The target is a bacterial 3-oxoacyl-[acyl-carrier protein] reductase.

Target sequence: MTDDSSNRGQANYSAAKAGLQGFTKTLAIELGPFGINVNAVAPGFIVTEMTRQTAQRIGMDFEENQKRAAERVPLRRVGQPEDVANVIAFLVSDDASYVSGQVIYVNGGSR

Starting binder: MTEEELIQIMKDRVKEFLEDNGRDPDDVKYIVEEPTINGKKVKLVEFYSDDNGWIFTFLWDADNLKGKLVVVTFILEEQ

All structures and binding effects described here are model predictions, and experiments might show something different.

The first step changes the binder's R to N at position 13 and F to M at position 74. R13, on helix 1, lies against target F23 and L27 and forms a salt bridge with E30, while F74, on strand 4, contacts target L20, F23, A40 and V41. The variant ranks about the same, so the starting binder remains the working design. The pose shifts, the salt bridge goes and M74 finds no steady partner; the contacts don't explain why this costs so little.

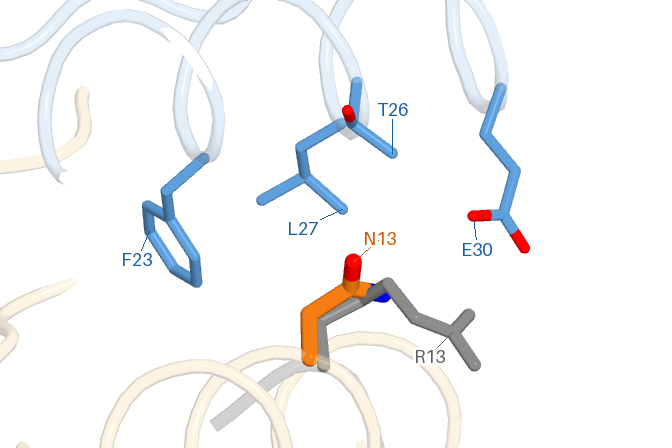
R (gray) to N (orange) at position 13, with target F23, T26, L27 and E30 in blue. Each close-up shows one of several predicted models, with close polar atoms joined by dashes; only those that persist from model to model count as bonds in the text.

Next come R to H at position 13 and T to I at position 73, where the threonine only grazes target N39, V41 and I88. Predicted binding is stronger, and both edits are kept. H13 hydrogen-bonds to target E30 and adds T26 to the arginine's contacts. I73 reaches target L20 and pairs with the backbone of V41 as strand 4 changes register. A hydrophobic, strand-favoring residue may suit this arrangement, though either edit could be responsible.

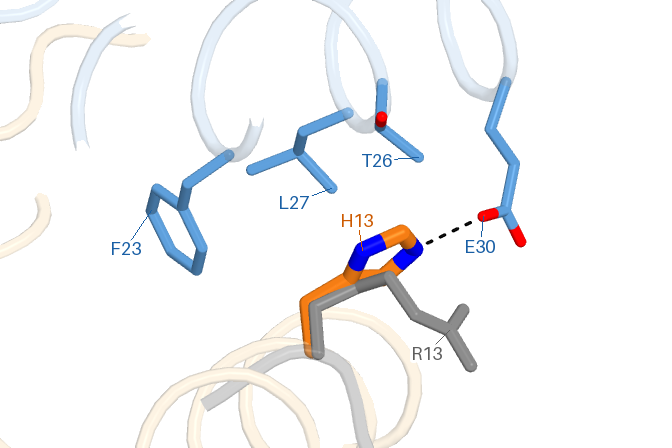
R to H at position 13, beside target F23, T26, L27 and E30.

The third step makes K to S at position 66, K to H at 68 and V to N at 70. K66 skims the target around G35, K68 contacts target N37 and V92 and pairs with D94, and V70 sits against target I88, L91 and V92. This ranks higher and becomes the working design. N70 hydrogen-bonds to target N37, D94 and the backbone of V92 and S93, H68 bonds to the backbone of target G35, and S66 hardly touches anything. An amide probably suits the exposed polar groups here, although the edits are not tested separately.

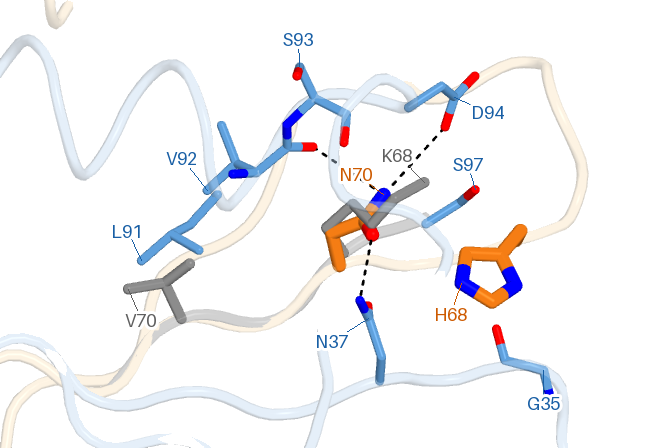
V to N at position 70 and K to H at 68, with target G35, N37, V92, S93 and D94.

Then come M to Y at position 1, I to L at 9 and E to D at 78. M1 rests on target L31 and F34, I9 also touches L31, and E78 has no stable contact. Predicted binding is essentially unchanged, and the edits are dropped. Y1 and L9 keep the same partners, suggesting that this patch accepts different hydrophobic shapes.

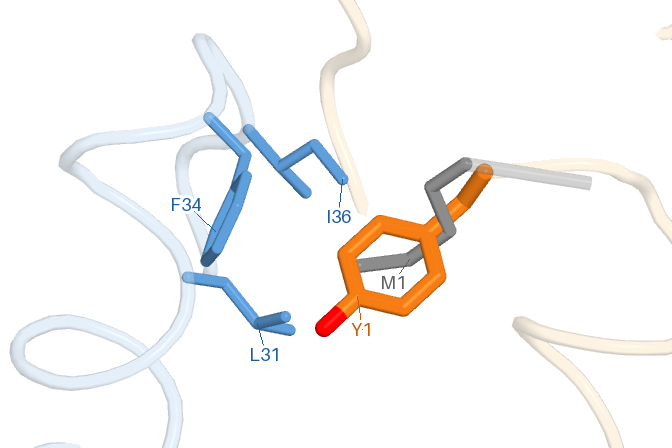
M to Y at position 1, near target L31, F34 and I36.

The next step combines L to Q at position 59, N to Y at 70 and E to D at 77. L59 touches target I88, N70 holds its polar network, and E77 brushes target Y13 and P43. The variant is predicted to bind far worse. In a shifted pose, Q59 and D77 lack steady contacts and Y70 retains only target V92. Losing the asparagine's hydrogen bonds along with a hydrophobic contact is a plausible cause.

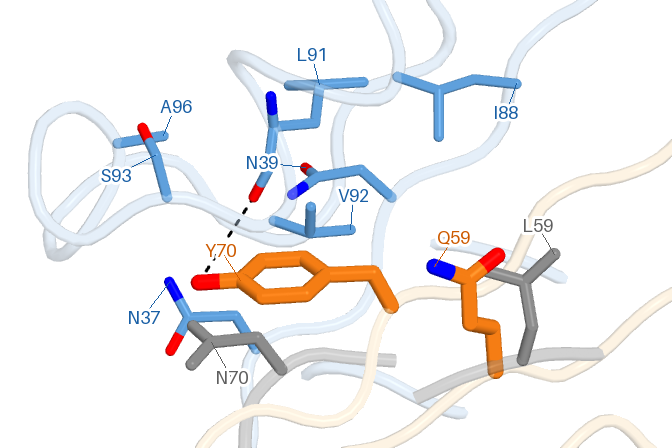
N to Y at position 70 and L to Q at 59, with target N37, I88, V92 and S93.

Two asparagines follow, F to N at position 58 and V to N at 72. F58 covers target F23 and L27, and V72 nestles among target V41, L91 and V92. The pair ranks far lower. The binder moves, N58 disengages, and N72 makes a hydrogen bond to the backbone of target V41. That bond apparently cannot replace the packing lost from both nonpolar patches.

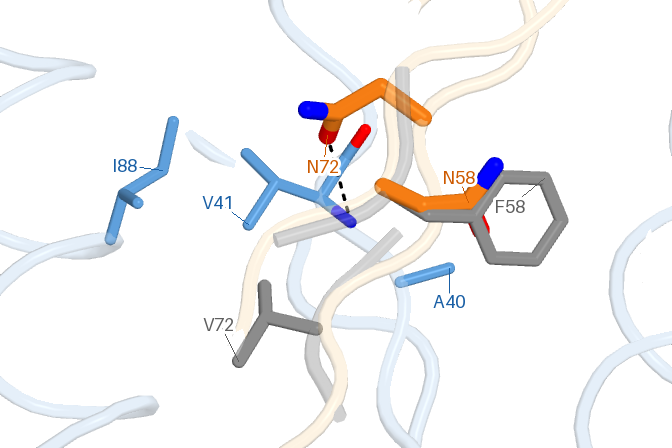
V to N at position 72 and F to N at 58, with target A40, V41 and I88.

Another step tries L to Y at position 59, V to W at 71 and I to G at 73. L59 contacts target I88, V71 contacts target I36 and V38, and I73 contacts target F23, V38 and A40; the latter two binder residues also pair with the target's strand backbone. Predicted binding is much weaker. Y59 keeps its partner, but the pose shifts, placing W71 roughly where I73 was and leaving G73 almost detached. A bulky ring and a flexible glycine probably disrupt the strand's register.

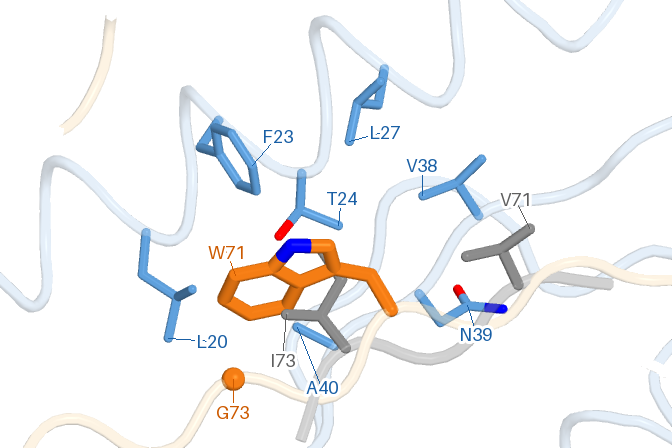
V to W at position 71 and I to G at 73, with target L20, F23, V38, N39 and A40.

At the chain's ends, the edits are M to Q at position 1 and E to I at 77. The methionine lies on target L31 and F34, and the glutamate grazes target Y13 and P43. The ranking hardly moves, and neither edit is kept. Q1 only skims target F34 and I77 finds no lasting partner, so the packing at position 1 seems dispensable.

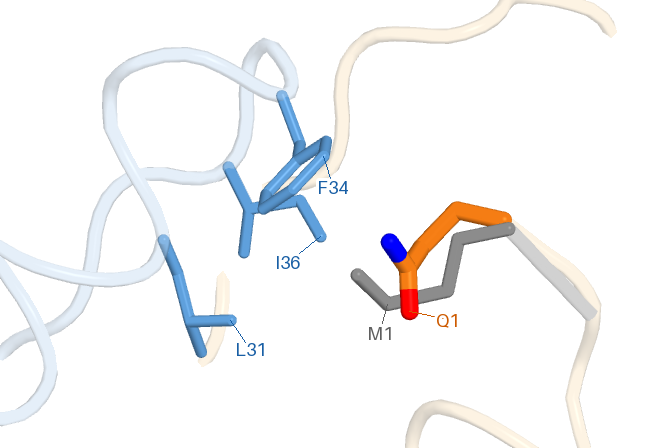
M to Q at position 1, beside target L31, F34 and I36.

Next are Y to F at position 30 and F to I at 74. Binder Y30 makes no steady target contact, while F74, in the present register, lies against target P43, V84 and I88. These edits are expected to help, and both enter the working design. F30 stays off the interface, I74 keeps only target P43, and neighboring binder I75 gains target F23 while losing a backbone bond to V41. The smaller, branched side chain may let the strand settle better, but an effect of F30 within the binder is also possible.

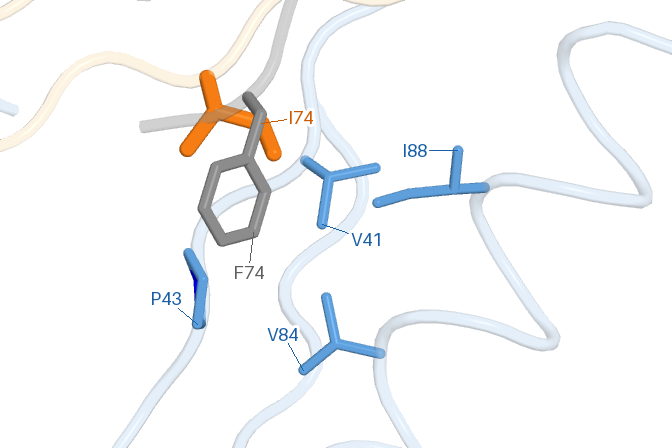
F to I at position 74, with target V41, P43, V84 and I88.

The following step makes M to Y at position 1, I to R at 9 and G to M at 67. M1 touches target L31 and F34, I9 shares L31, and G67 just reaches target G35. The result ranks much lower. Y1 adds target I36, R9 trades its packing for a salt bridge to target E30, and M67 remains marginal, while binder I37 and N38 lose target A85. Since tyrosine was tolerated earlier, suspicion falls on the arginine or the loss of a flexible loop glycine.

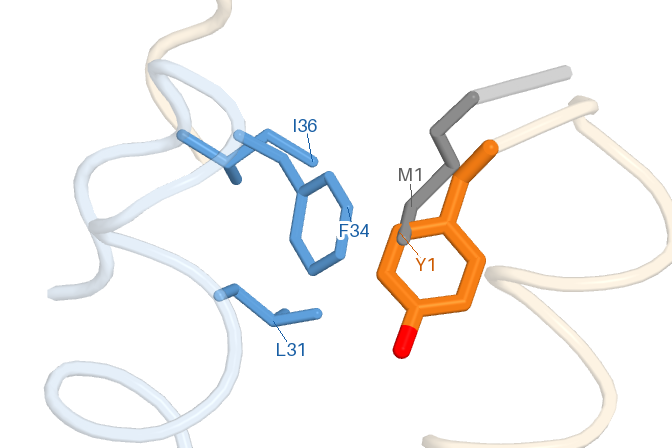
M to Y at position 1, shown with target L31, F34 and I36.

Then come N to Y at position 38, N to D at 70 and Q to N at 79. Binder N38 contacts target A85 and A89 and hydrogen-bonds to N86, N70 has its bonds around target D94, and Q79 brushes target N12 and Y13. This is predicted to bind worse. Y38 scarcely reaches the target, N79 has no steady contact, and D70 keeps only target V92. Aspartate's side chain cannot donate the amide's hydrogen bonds and may be repelled by target D94, which could explain part of the loss.

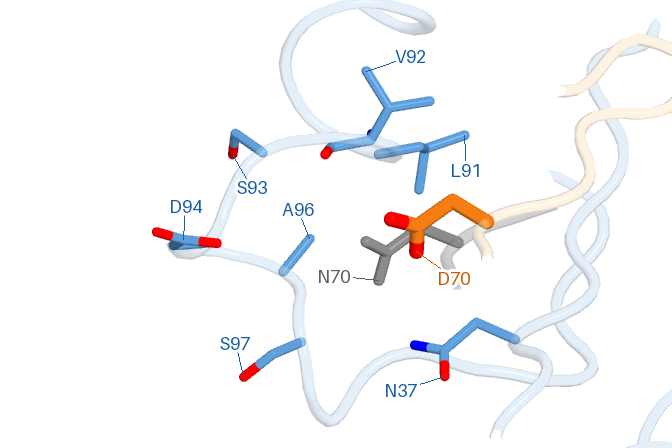
N to D at position 70, with target N37, V92, S93 and D94.

The next pair is I to R at position 9 and H to F at 68. I9 rests on target L31, while H68 bonds to the backbone of target G35 and touches S97. Together they are expected to hurt. R9 again pairs with target E30, and binder H13 loses its bond to that glutamate, suggesting competition. F68 lies against target G35 but cannot hydrogen-bond through its ring, and N70 loses its bond to target D94, so either edit may contribute.

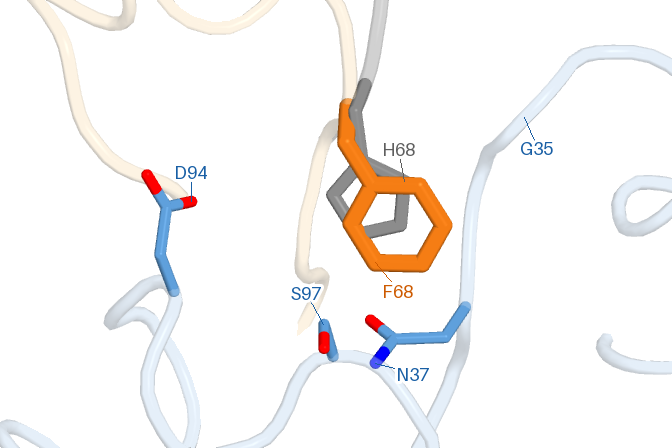
H to F at position 68, with target G35, N37, D94 and S97.

On strand 3, a step changes L to D at position 59 and W to T at 60, both of which only graze target V92 in the working design. It ranks far lower. The variant cannot be placed reliably on the target, so there are no new contacts to interpret. Adding a charge near a nonpolar surface while removing a large aromatic may disturb the docking or the binder's own fold.

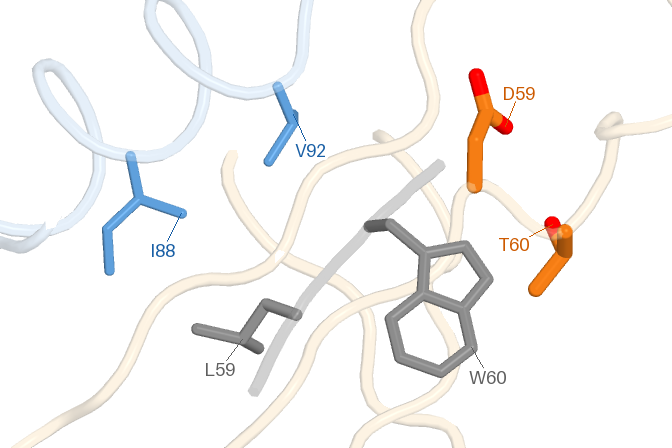
L to D at position 59 and W to T at 60, overlaid on the earlier pose beside target I88 and V92.

Now the edits are H to N at position 68, N to T at 70 and I to F at 74. H68 bonds to target G35, N70 to target N37 and the V92 to D94 stretch, and I74 touches target P43. Predicted binding is far weaker. N68 moves into much of the site N70 occupied, T70 lies against target I88 and L91, and F74 keeps P43. Binder L69 loses its backbone bond to target G35, so the start of strand 4 seems to be pulled out of place.

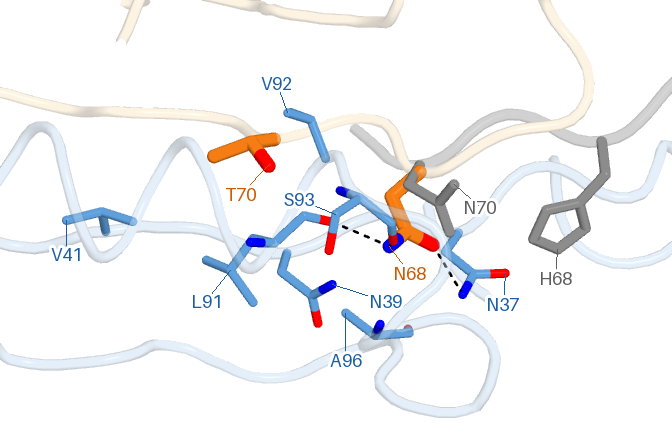
N to T at position 70 and H to N at 68, with target N37, L91, V92, S93 and A96.

Another step pairs L to M at position 59 with V to S at 72. The leucine skims target V92, and the valine fits against target V41, L91 and V92. The variant is predicted to bind much worse. M59 gains target I88, but S72 hardly engages and N70 loses its bonds to target V92 and D94. As with asparagine earlier, a polar residue at 72 appears poorly matched to this hydrophobic patch.

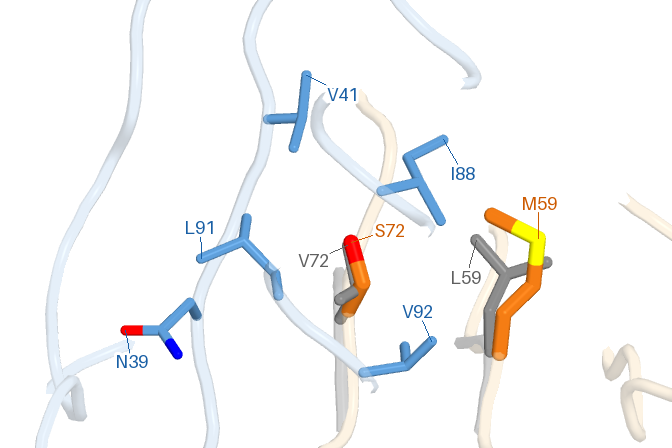
V to S at position 72 and L to M at 59, with target V41, I88, L91 and V92.

Two isoleucines change next, I to D at position 37 and I to N at 73. The former touches target A85, and the latter meets target F23, V38 and A40 with backbone bonds to N39 and V41. These edits are expected to hurt badly. The pose shifts, D37 and its loop neighbors lose contacts, and N73 gives up both packing and strand pairing. Burying polar groups against these nonpolar surfaces is probably too costly.

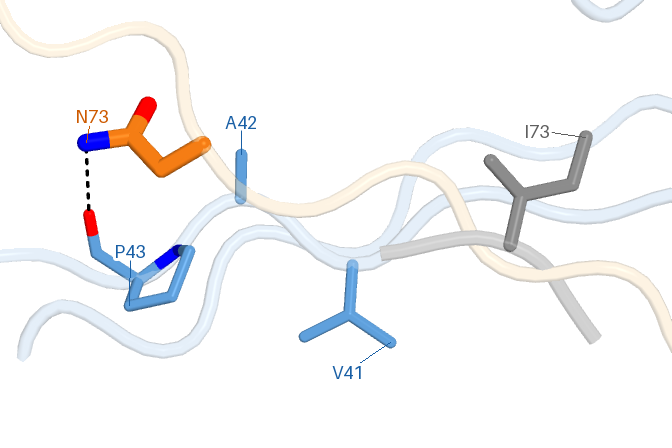
I to N at position 73, with target V41, A42 and P43.

The following step makes L to F at position 6 and F to L at 56, residues that lie on target L31 and F23 respectively. It ranks much lower. F6 moves to target I36 and L56 stays on F23, while binder I75 loses F23 and N70 loses its bond to target D94. Side-chain shape may matter here, but these modest contact changes don't fully explain so large a drop.

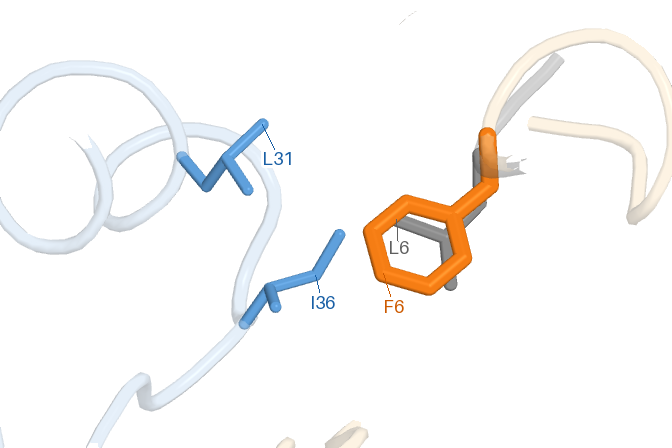
L to F at position 6, beside target L31 and I36.

Back on strand 4, the edits are V to L at position 71 and I to G at 74. V71 touches target V38 and pairs with the backbone of N37 and N39, and I74 rests on target P43. Predicted binding is much weaker. L71 preserves the valine's contacts, whereas G74 loses P43 and binder V72 and I75 lose target V41 and F23 respectively. Glycine loosening the strand is the likelier cause, though it is not tested alone.

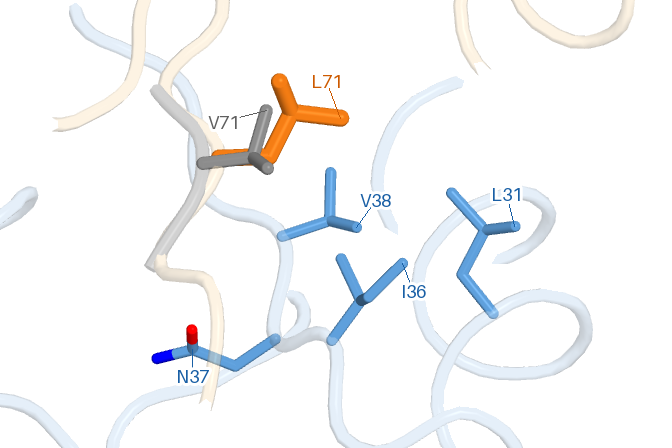
V to L at position 71, with target L31, I36, N37 and V38.

The best design overall is the working design from the ninth step, which ranks far higher than the start and has a confidently predicted interface. It carries H13, F30, S66, H68, N70, I73 and I74.

Final binder: MTEEELIQIMKDHVKEFLEDNGRDPDDVKFIVEEPTINGKKVKLVEFYSDDNGWIFTFLWDADNLSGHLNVVIIILEEQ

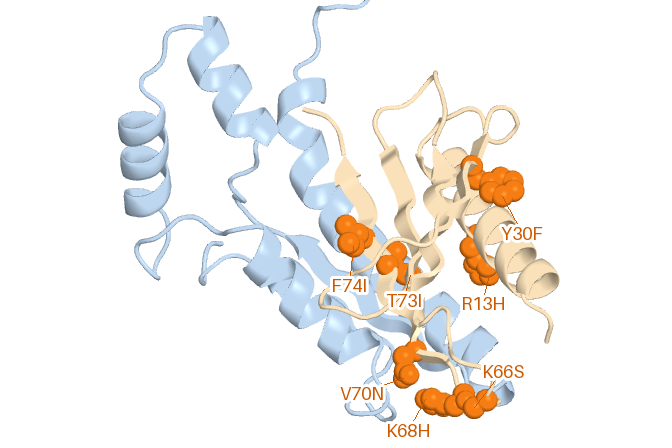
The final complex, with the target pale blue, the binder pale orange and the side chains that differ from the start as orange spheres.

Against this target, the predictions favor a binder strand that pairs with the backbone from target G35 to V41, using binder positions 69, 71 and 73. Its side chains are best branched and hydrophobic: V71 and I73 toward target V38, A40 and F23, V72 toward target V41, L91 and V92, and I74 on target P43. Where the strand begins, hydrogen-bond donors are preferred, with H68 reaching target G35 and N70 bridging target N37 and the V92 to D94 stretch. Binder F17, F56, F58 and I75 cover the helical surface around target F23, H13 bonds to target E30, and binder I37 and N38 rest on target A85.

Position 1 appears tolerant. The predictions disfavor variants with polar residues at 58, 72 or 73, glycine within strand 4, arginine at 9, or replacements for H68 and N70, and even the hydrophobic swaps at 6 and 56 fare poorly together. Because every step combines edits, these preferences are firmer as an overall pattern than as verdicts on single residues.